# Worked Trials on a Nanobody Against a RelE/ParE Family Toxin

The target is a type II toxin-antitoxin system RelE/ParE family toxin from Alphaproteobacteria.

Target sequence: MLELVITKPAERHLEAIAAWTIKHWGQAQLETYKGGLENALVALMNNPHIGQNASDVRIGYRKYFIQDYWIYYEVTREAVIVHAFLHGRQNPSEHL

Starting nanobody, numbered straight along the chain: QVQLQESGGGLVQPGGSLRLSCAASGFTKFTKGMRWYRQAPGEEREFVAFIFLRSGSTNYADSVKGRFTISRDNGKNTLYLQMNSLKPEDTAVYFCVARVGPLGFSWGQGTQVTVSS

Every structure here is a computer model, and every binding outcome is a judgment drawn from such models, not a laboratory measurement.

## The second loop beside Glu78

Problem 1. The current lead is the starting nanobody. In its second binding loop (CDR2), Ser55 hydrogen-bonds to the target's Glu78. The mutation is serine 55 to lysine. Does a longer, positively charged side chain serve better beside this acid?

Solution. Predicted binding is reduced, and the lead stays as it is. The model gives no trustworthy placement for the mutant, so any new contacts of Lys55 can't be read. Opposite charges should attract, so charge alone doesn't explain the result; perhaps the much larger side chain fits poorly where serine sat.

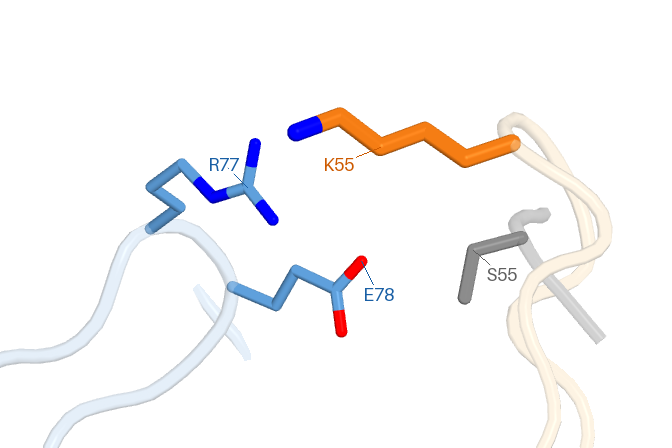
Serine 55 to lysine, with the old side chain in gray, the new one in orange and the target's Arg77 and Glu78 in blue. Each close-up shows one of several predicted models, with close polar atoms joined by dashes; the text follows the consensus of the predictions, so the two can differ.

## The first and third loops

Problem 2. Two mutations come together: phenylalanine 30 to leucine in the first loop (CDR1) and leucine 103 to lysine in the third (CDR3). Phe30 rests against the target's Met1 and Val42, while Leu103 sits against Leu37, Glu38 and Leu41 on a target helix. What happens to the pair?

Solution. Predicted binding is greatly reduced. No reliable pose emerges, and the trial can't divide the blame between the two changes. A likely contributor is the charged lysine, which would replace a nonpolar side chain next to two target leucines.

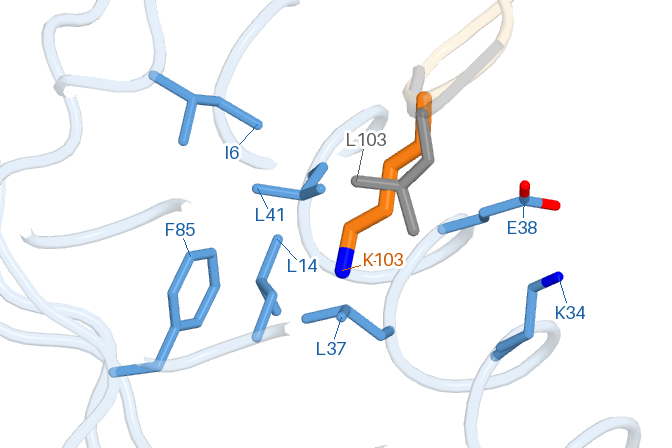
Leucine 103 to lysine, laid onto the earlier design's pose, near the target's Leu37, Glu38 and Leu41.

Problem 3. From the same lead, lysine 32 becomes asparagine and leucine 103 becomes asparagine. In CDR1, Lys32 lies against the target's Met1 and Glu3; Leu103 has the helix contacts just described. Can two uncharged polar residues take over?

Solution. They can't, according to the model: predicted binding is reduced. The mutant's position is too uncertain to list contacts. One plausible reading is that the pair gives up both a positive charge near Glu3 and a nonpolar group near the leucines, though neither loss is isolated.

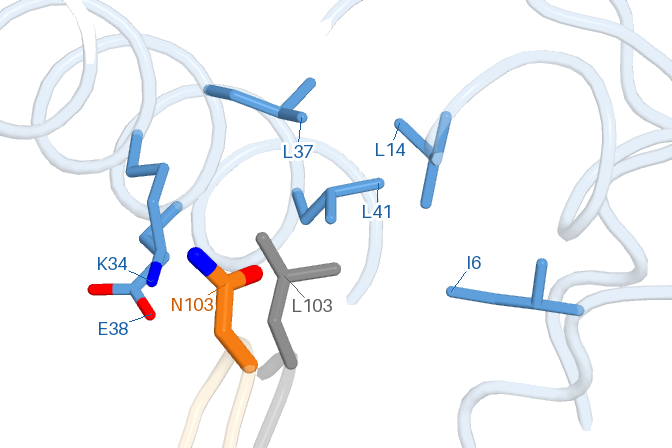
Leucine 103 to asparagine, laid onto the earlier design's pose, near the target's Leu37, Glu38 and Leu41.

Problem 4. Arg35 of CDR1 forms a salt bridge with the target's Glu3. The mutation is arginine 35 to lysine, which keeps the positive charge. Is the charge enough?

Solution. Predicted binding is reduced, so arginine stays in the lead. The contacts of Lys35 remain unknown, because the model doesn't settle on a pose. The result suggests that a positive charge by itself doesn't replace arginine here; arginine's broader charged group can form more hydrogen bonds than lysine's.

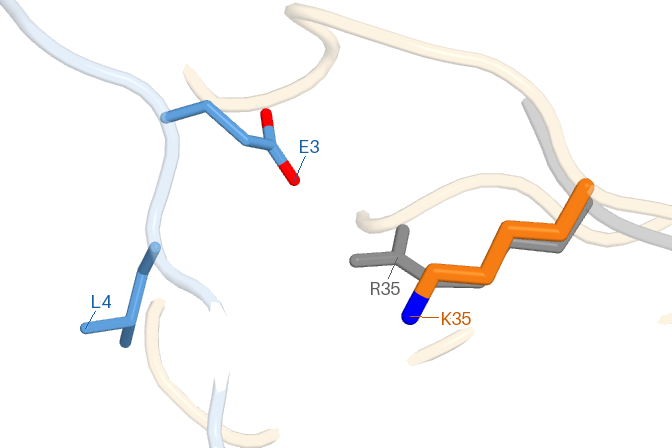
Arginine 35 to lysine, near the target's Glu3 and Leu4.

Problem 5. Now arginine 35 becomes phenylalanine and leucine 103 becomes tyrosine. The first residue pairs with the target's Glu3, and the second rests on Leu37, Glu38 and Leu41. Do two aromatic rings make up for what is removed?

Solution. Predicted binding is greatly reduced, and neither mutation is kept. Without a dependable pose, there are no new contacts to compare. Phenylalanine has no charge to offer Glu3, which probably contributes, but the effect of tyrosine 103 can't be separated from it.

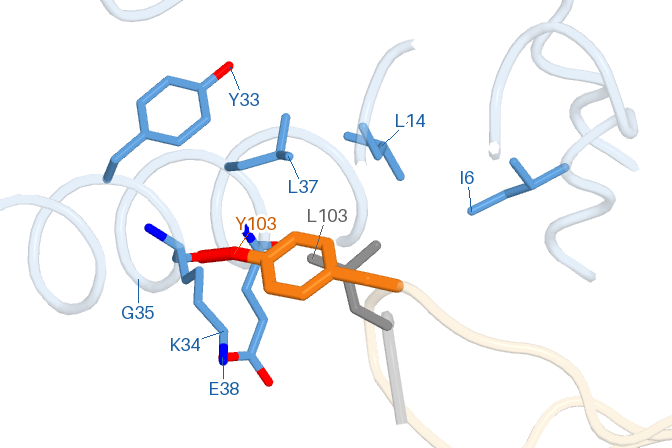
Leucine 103 to tyrosine, near target residues including Lys34, Leu37 and Glu38.

Problem 6. This trial changes position 103 alone: leucine 103 to glycine. The leucine's contacts are the target's Leu37, Glu38 and Leu41. How much rests on this one side chain?

Solution. A great deal, it seems, since predicted binding is greatly reduced. The model no longer places the nanobody with confidence. Glycine has no side chain to set against the helix, so losing leucine's nonpolar bulk is the likely reason. Here the effect belongs to position 103 alone.

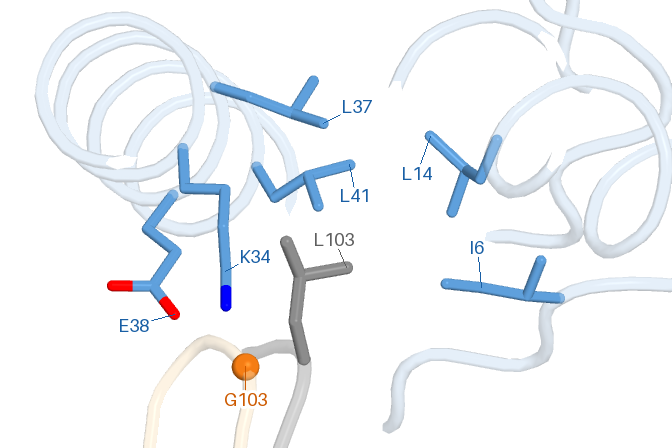
Leucine 103 to glycine, laid onto the earlier design's pose, near the target's Leu37, Glu38 and Leu41.

Problem 7. Arg99, also in CDR3, forms a salt bridge with the target's Glu3, hydrogen-bonds through its side chain to the backbone of Leu4, and lies against Leu4. The mutation is arginine 99 to serine. Can a small polar residue stand in?

Solution. Predicted binding is reduced, and Arg99 remains. The contacts of Ser99 can't be assigned from so unsure a model. Serine is polar but uncharged, so the loss of the charge pairing with Glu3 is a reasonable explanation.

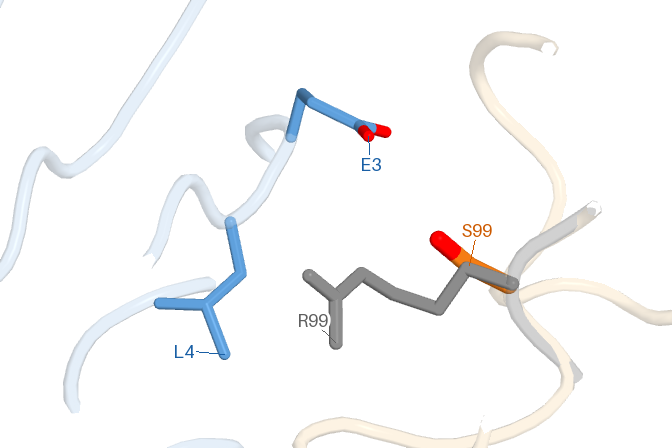
Arginine 99 to serine, near the target's Glu3 and Leu4.

Problem 8. Lysine 32 to proline is tried by itself. Lys32 touches the target's Met1 and Glu3. What does a rigid, uncharged residue do at this point in CDR1?

Solution. Predicted binding is reduced, and the starting nanobody is still the lead. Once more the pose is too doubtful to show what the new residue touches. Proline removes a positive charge from the neighborhood of Glu3, which may account for the drop.

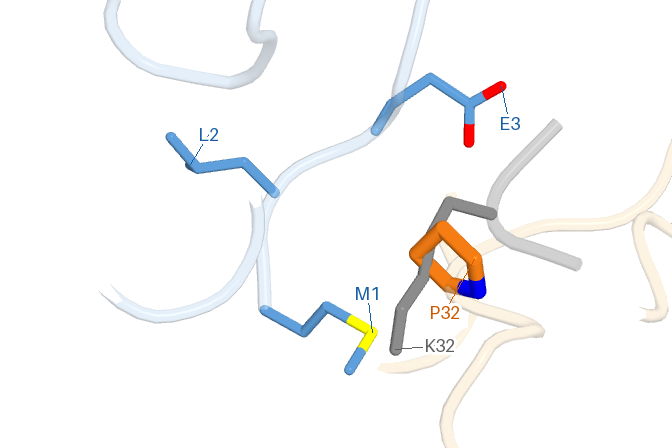
Lysine 32 to proline, near the target's Met1, Leu2 and Glu3.

Problem 9. Glycine 33 becomes alanine and phenylalanine 105 becomes leucine. Gly33, in CDR1, only grazes the target's Glu3; Phe105, in CDR3, has no lasting contact with the target. Can such modest changes matter?

Solution. Predicted binding is improved, and both mutations are carried into the new lead. Ala33 now rests against Glu3 and its backbone hydrogen-bonds to that residue, as does the backbone of the nanobody's Lys32. The nanobody's Glu44 also gains a salt bridge with the target's Arg12. Leu105 still touches nothing on the target. Alanine's small added methyl group may help the fit at Glu3, but the two mutations were not tested apart.

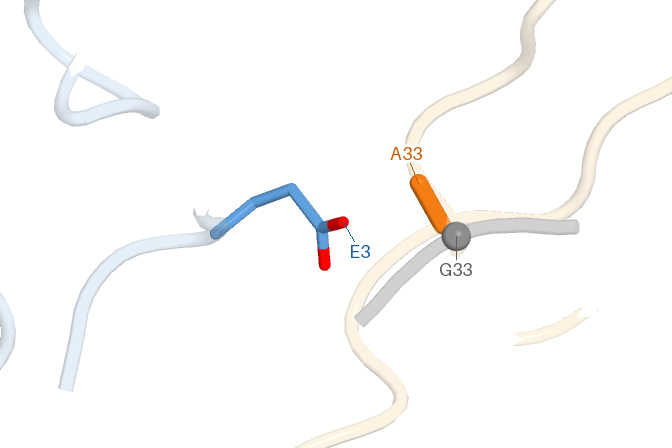
Glycine 33 to alanine, near the target's Glu3.

Problem 10. In this new lead, Lys32 touches the target's Met1 and Glu3 and makes a backbone hydrogen bond to Glu3. The mutation is lysine 32 to valine. Will a compact nonpolar side chain do?

Solution. Predicted binding is reduced, so Lys32 returns. This time the contacts can be read: Val32 still rests on Glu3 but loses Met1 and the backbone hydrogen bond. Nearby, Lys29 loses Met1, Phe30 loses Met45, and Ala33 loses its backbone hydrogen bond to Glu3. Valine can't supply a positive charge near Glu3, a likely part of the cause.

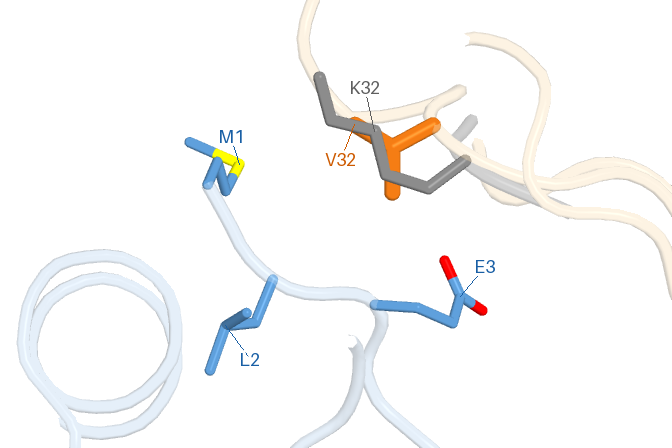
Lysine 32 to valine, near the target's Met1, Leu2 and Glu3.

## The third loop

Problem 11. Gly104 follows the important Leu103 but has no lasting contact with the target. The mutation is glycine 104 to glutamate. Should a residue that touches nothing make any difference?

Solution. Predicted binding is improved, and Glu104 joins the lead. Yet the new side chain makes no steady target contact either, so the contacts don't explain the gain. Glycine is unusually flexible, and replacing it may steady the loop, but that is only a possibility.

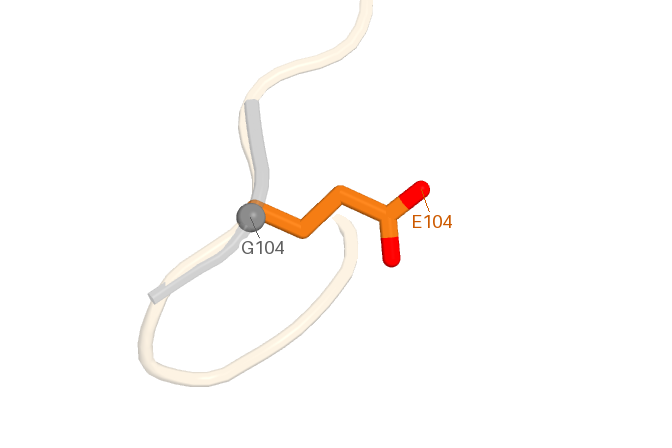
Glycine 104 to glutamate, with no target residue close enough to be drawn.

Problem 12. Arg99 is tested again, now as arginine 99 to phenylalanine. It still pairs with the target's Glu3 and holds Leu4 by a side-chain hydrogen bond to the backbone and by direct contact. Can a large aromatic ring replace it?

Solution. Predicted binding is greatly reduced, and the lead keeps its arginine. The model yields no firm pose for Phe99. A ring offers bulk but no charge for Glu3, which fits the earlier result with serine.

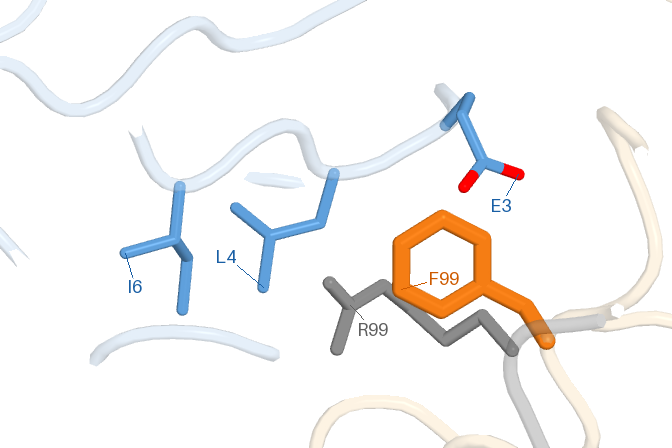
Arginine 99 to phenylalanine, laid onto the earlier design's pose, near the target's Glu3, Leu4 and Ile6.

Problem 13. Proline 102 becomes serine and leucine 103 becomes glutamine. Pro102 lies against the target's Glu38, Leu41 and Val42, beside Leu103 on Leu37, Glu38 and Leu41. Would a more polar pair suit this helix?

Solution. Predicted binding is greatly reduced. Where the new side chains would sit is unresolved. Both replacements are more polar than the originals, which probably suits the target's leucines and valine less well. The share due to Pro102 is unknown.

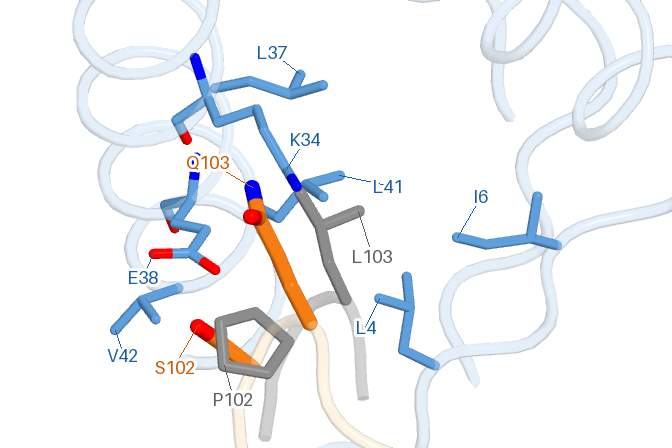
Proline 102 to serine and leucine 103 to glutamine, laid onto the earlier design's pose, near target residues including Leu37, Glu38, Leu41 and Val42.

## The second loop, then the first

Problem 14. Phe50, in CDR2, rests against the target's Glu3 and Val5. The mutation is phenylalanine 50 to isoleucine. Does trading an aromatic ring for a smaller nonpolar side chain cost anything?

Solution. On the contrary, predicted binding is improved, and Ile50 enters the lead. The contacts point the other way: Ile50 only brushes Val5 and no longer rests on Glu3. They don't account for the gain, which shows that more contact is not always better.

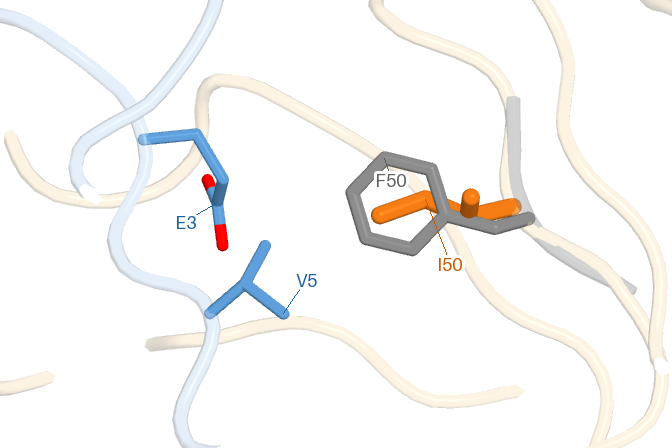
Phenylalanine 50 to isoleucine, near the target's Glu3 and Val5.

Problem 15. Arginine 35 becomes asparagine and phenylalanine 52 becomes tyrosine. In the current lead, Arg35 has a salt bridge with the target's Glu3 and a side-chain hydrogen bond to the backbone of Leu4. Phe52, in CDR2, rests on Glu3, Glu78 and Ala79. What follows?

Solution. Predicted binding is reduced, and both original residues stay. Tyr52 keeps all three of Phe52's contacts, but Asn35 holds nothing steadily. Ala33's backbone hydrogen bond and Arg99's salt bridge, both to Glu3, also disappear; the backbone of the nanobody's Arg45 gains a hydrogen bond to the target's Lys8. The missing charge at position 35 is the likelier cause, though the pair was tested only together.

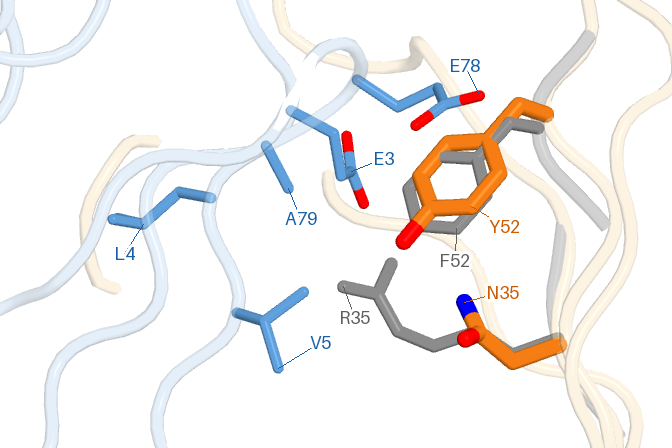
Phenylalanine 52 to tyrosine and arginine 35 to asparagine, near target residues including Glu3, Leu4, Glu78 and Ala79.

Problem 16. Lysine 29 becomes valine and lysine 32 becomes proline. Lys29 rests on the target's Met1; Lys32 touches Met1 and Glu3 and adds a backbone hydrogen bond to Glu3. Can CDR1 spare both lysines?

Solution. Predicted binding is greatly reduced, and neither mutation is kept. Val29 has only a light touch on Met1. Pro32 stays against Glu3 but loses Met1 and the backbone hydrogen bond, and Ala33 loses its own. Removing two positive charges close to an acidic residue may explain much of this, with the share of Val29 unsettled.

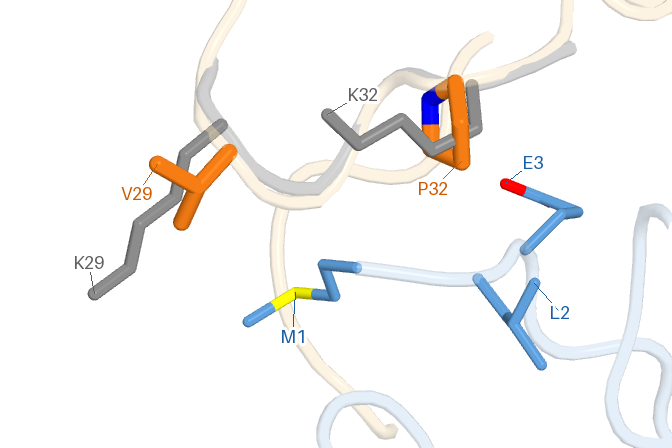
Lysine 32 to proline and lysine 29 to valine, near the target's Met1, Leu2 and Glu3.

## The complete interface

The best design is the lead formed in trial 14. It carries alanine 33, isoleucine 50, glutamate 104 and leucine 105, and its predicted binding is greatly improved over the starting nanobody.

Final nanobody: QVQLQESGGGLVQPGGSLRLSCAASGFTKFTKAMRWYRQAPGEEREFVAIIFLRSGSTNYADSVKGRFTISRDNGKNTLYLQMNSLKPEDTAVYFCVARVGPLELSWGQGTQVTVSS

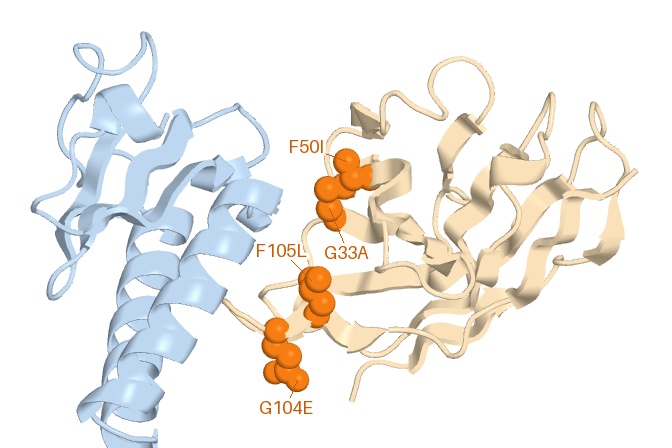
The whole final complex, with the target in pale blue, the nanobody in pale orange and the side chains that differ from the start as orange spheres.

## What this target wants from a binder

The predictions favor positive charge around the target's Glu3. Arg35 and Arg99 both pair with it and reach the backbone of Leu4. Lysine alone at position 35 does worse, as do serine and phenylalanine at 99, so arginine is the side chain to keep at both. Lys32 also looks worth keeping: proline and valine each do worse there, and no replacement tried carries a charge.

Against the helix bearing Leu37, Glu38 and Leu41, the predictions favor leucine at 103. Glycine alone is greatly damaging; lysine, asparagine, tyrosine and glutamine also fail, but always with a second mutation. Pro102 seems to support the same patch, though it was never tested alone.

Near Glu78, small, hydrogen-bonding Ser55 is preferred to lysine. Ser57 makes a similar bond but was not varied, and Phe30, Lys29 and Phe52 were changed only alongside other residues, so their separate worth stays open.

Small adjustments can also help. Isoleucine at 50 and glutamate at 104 are favored for reasons the contacts don't reveal, while alanine 33 and leucine 105 are favored as a pair. What the predictions advise against is stripping charge from around Glu3 or the nonpolar side chain from position 103.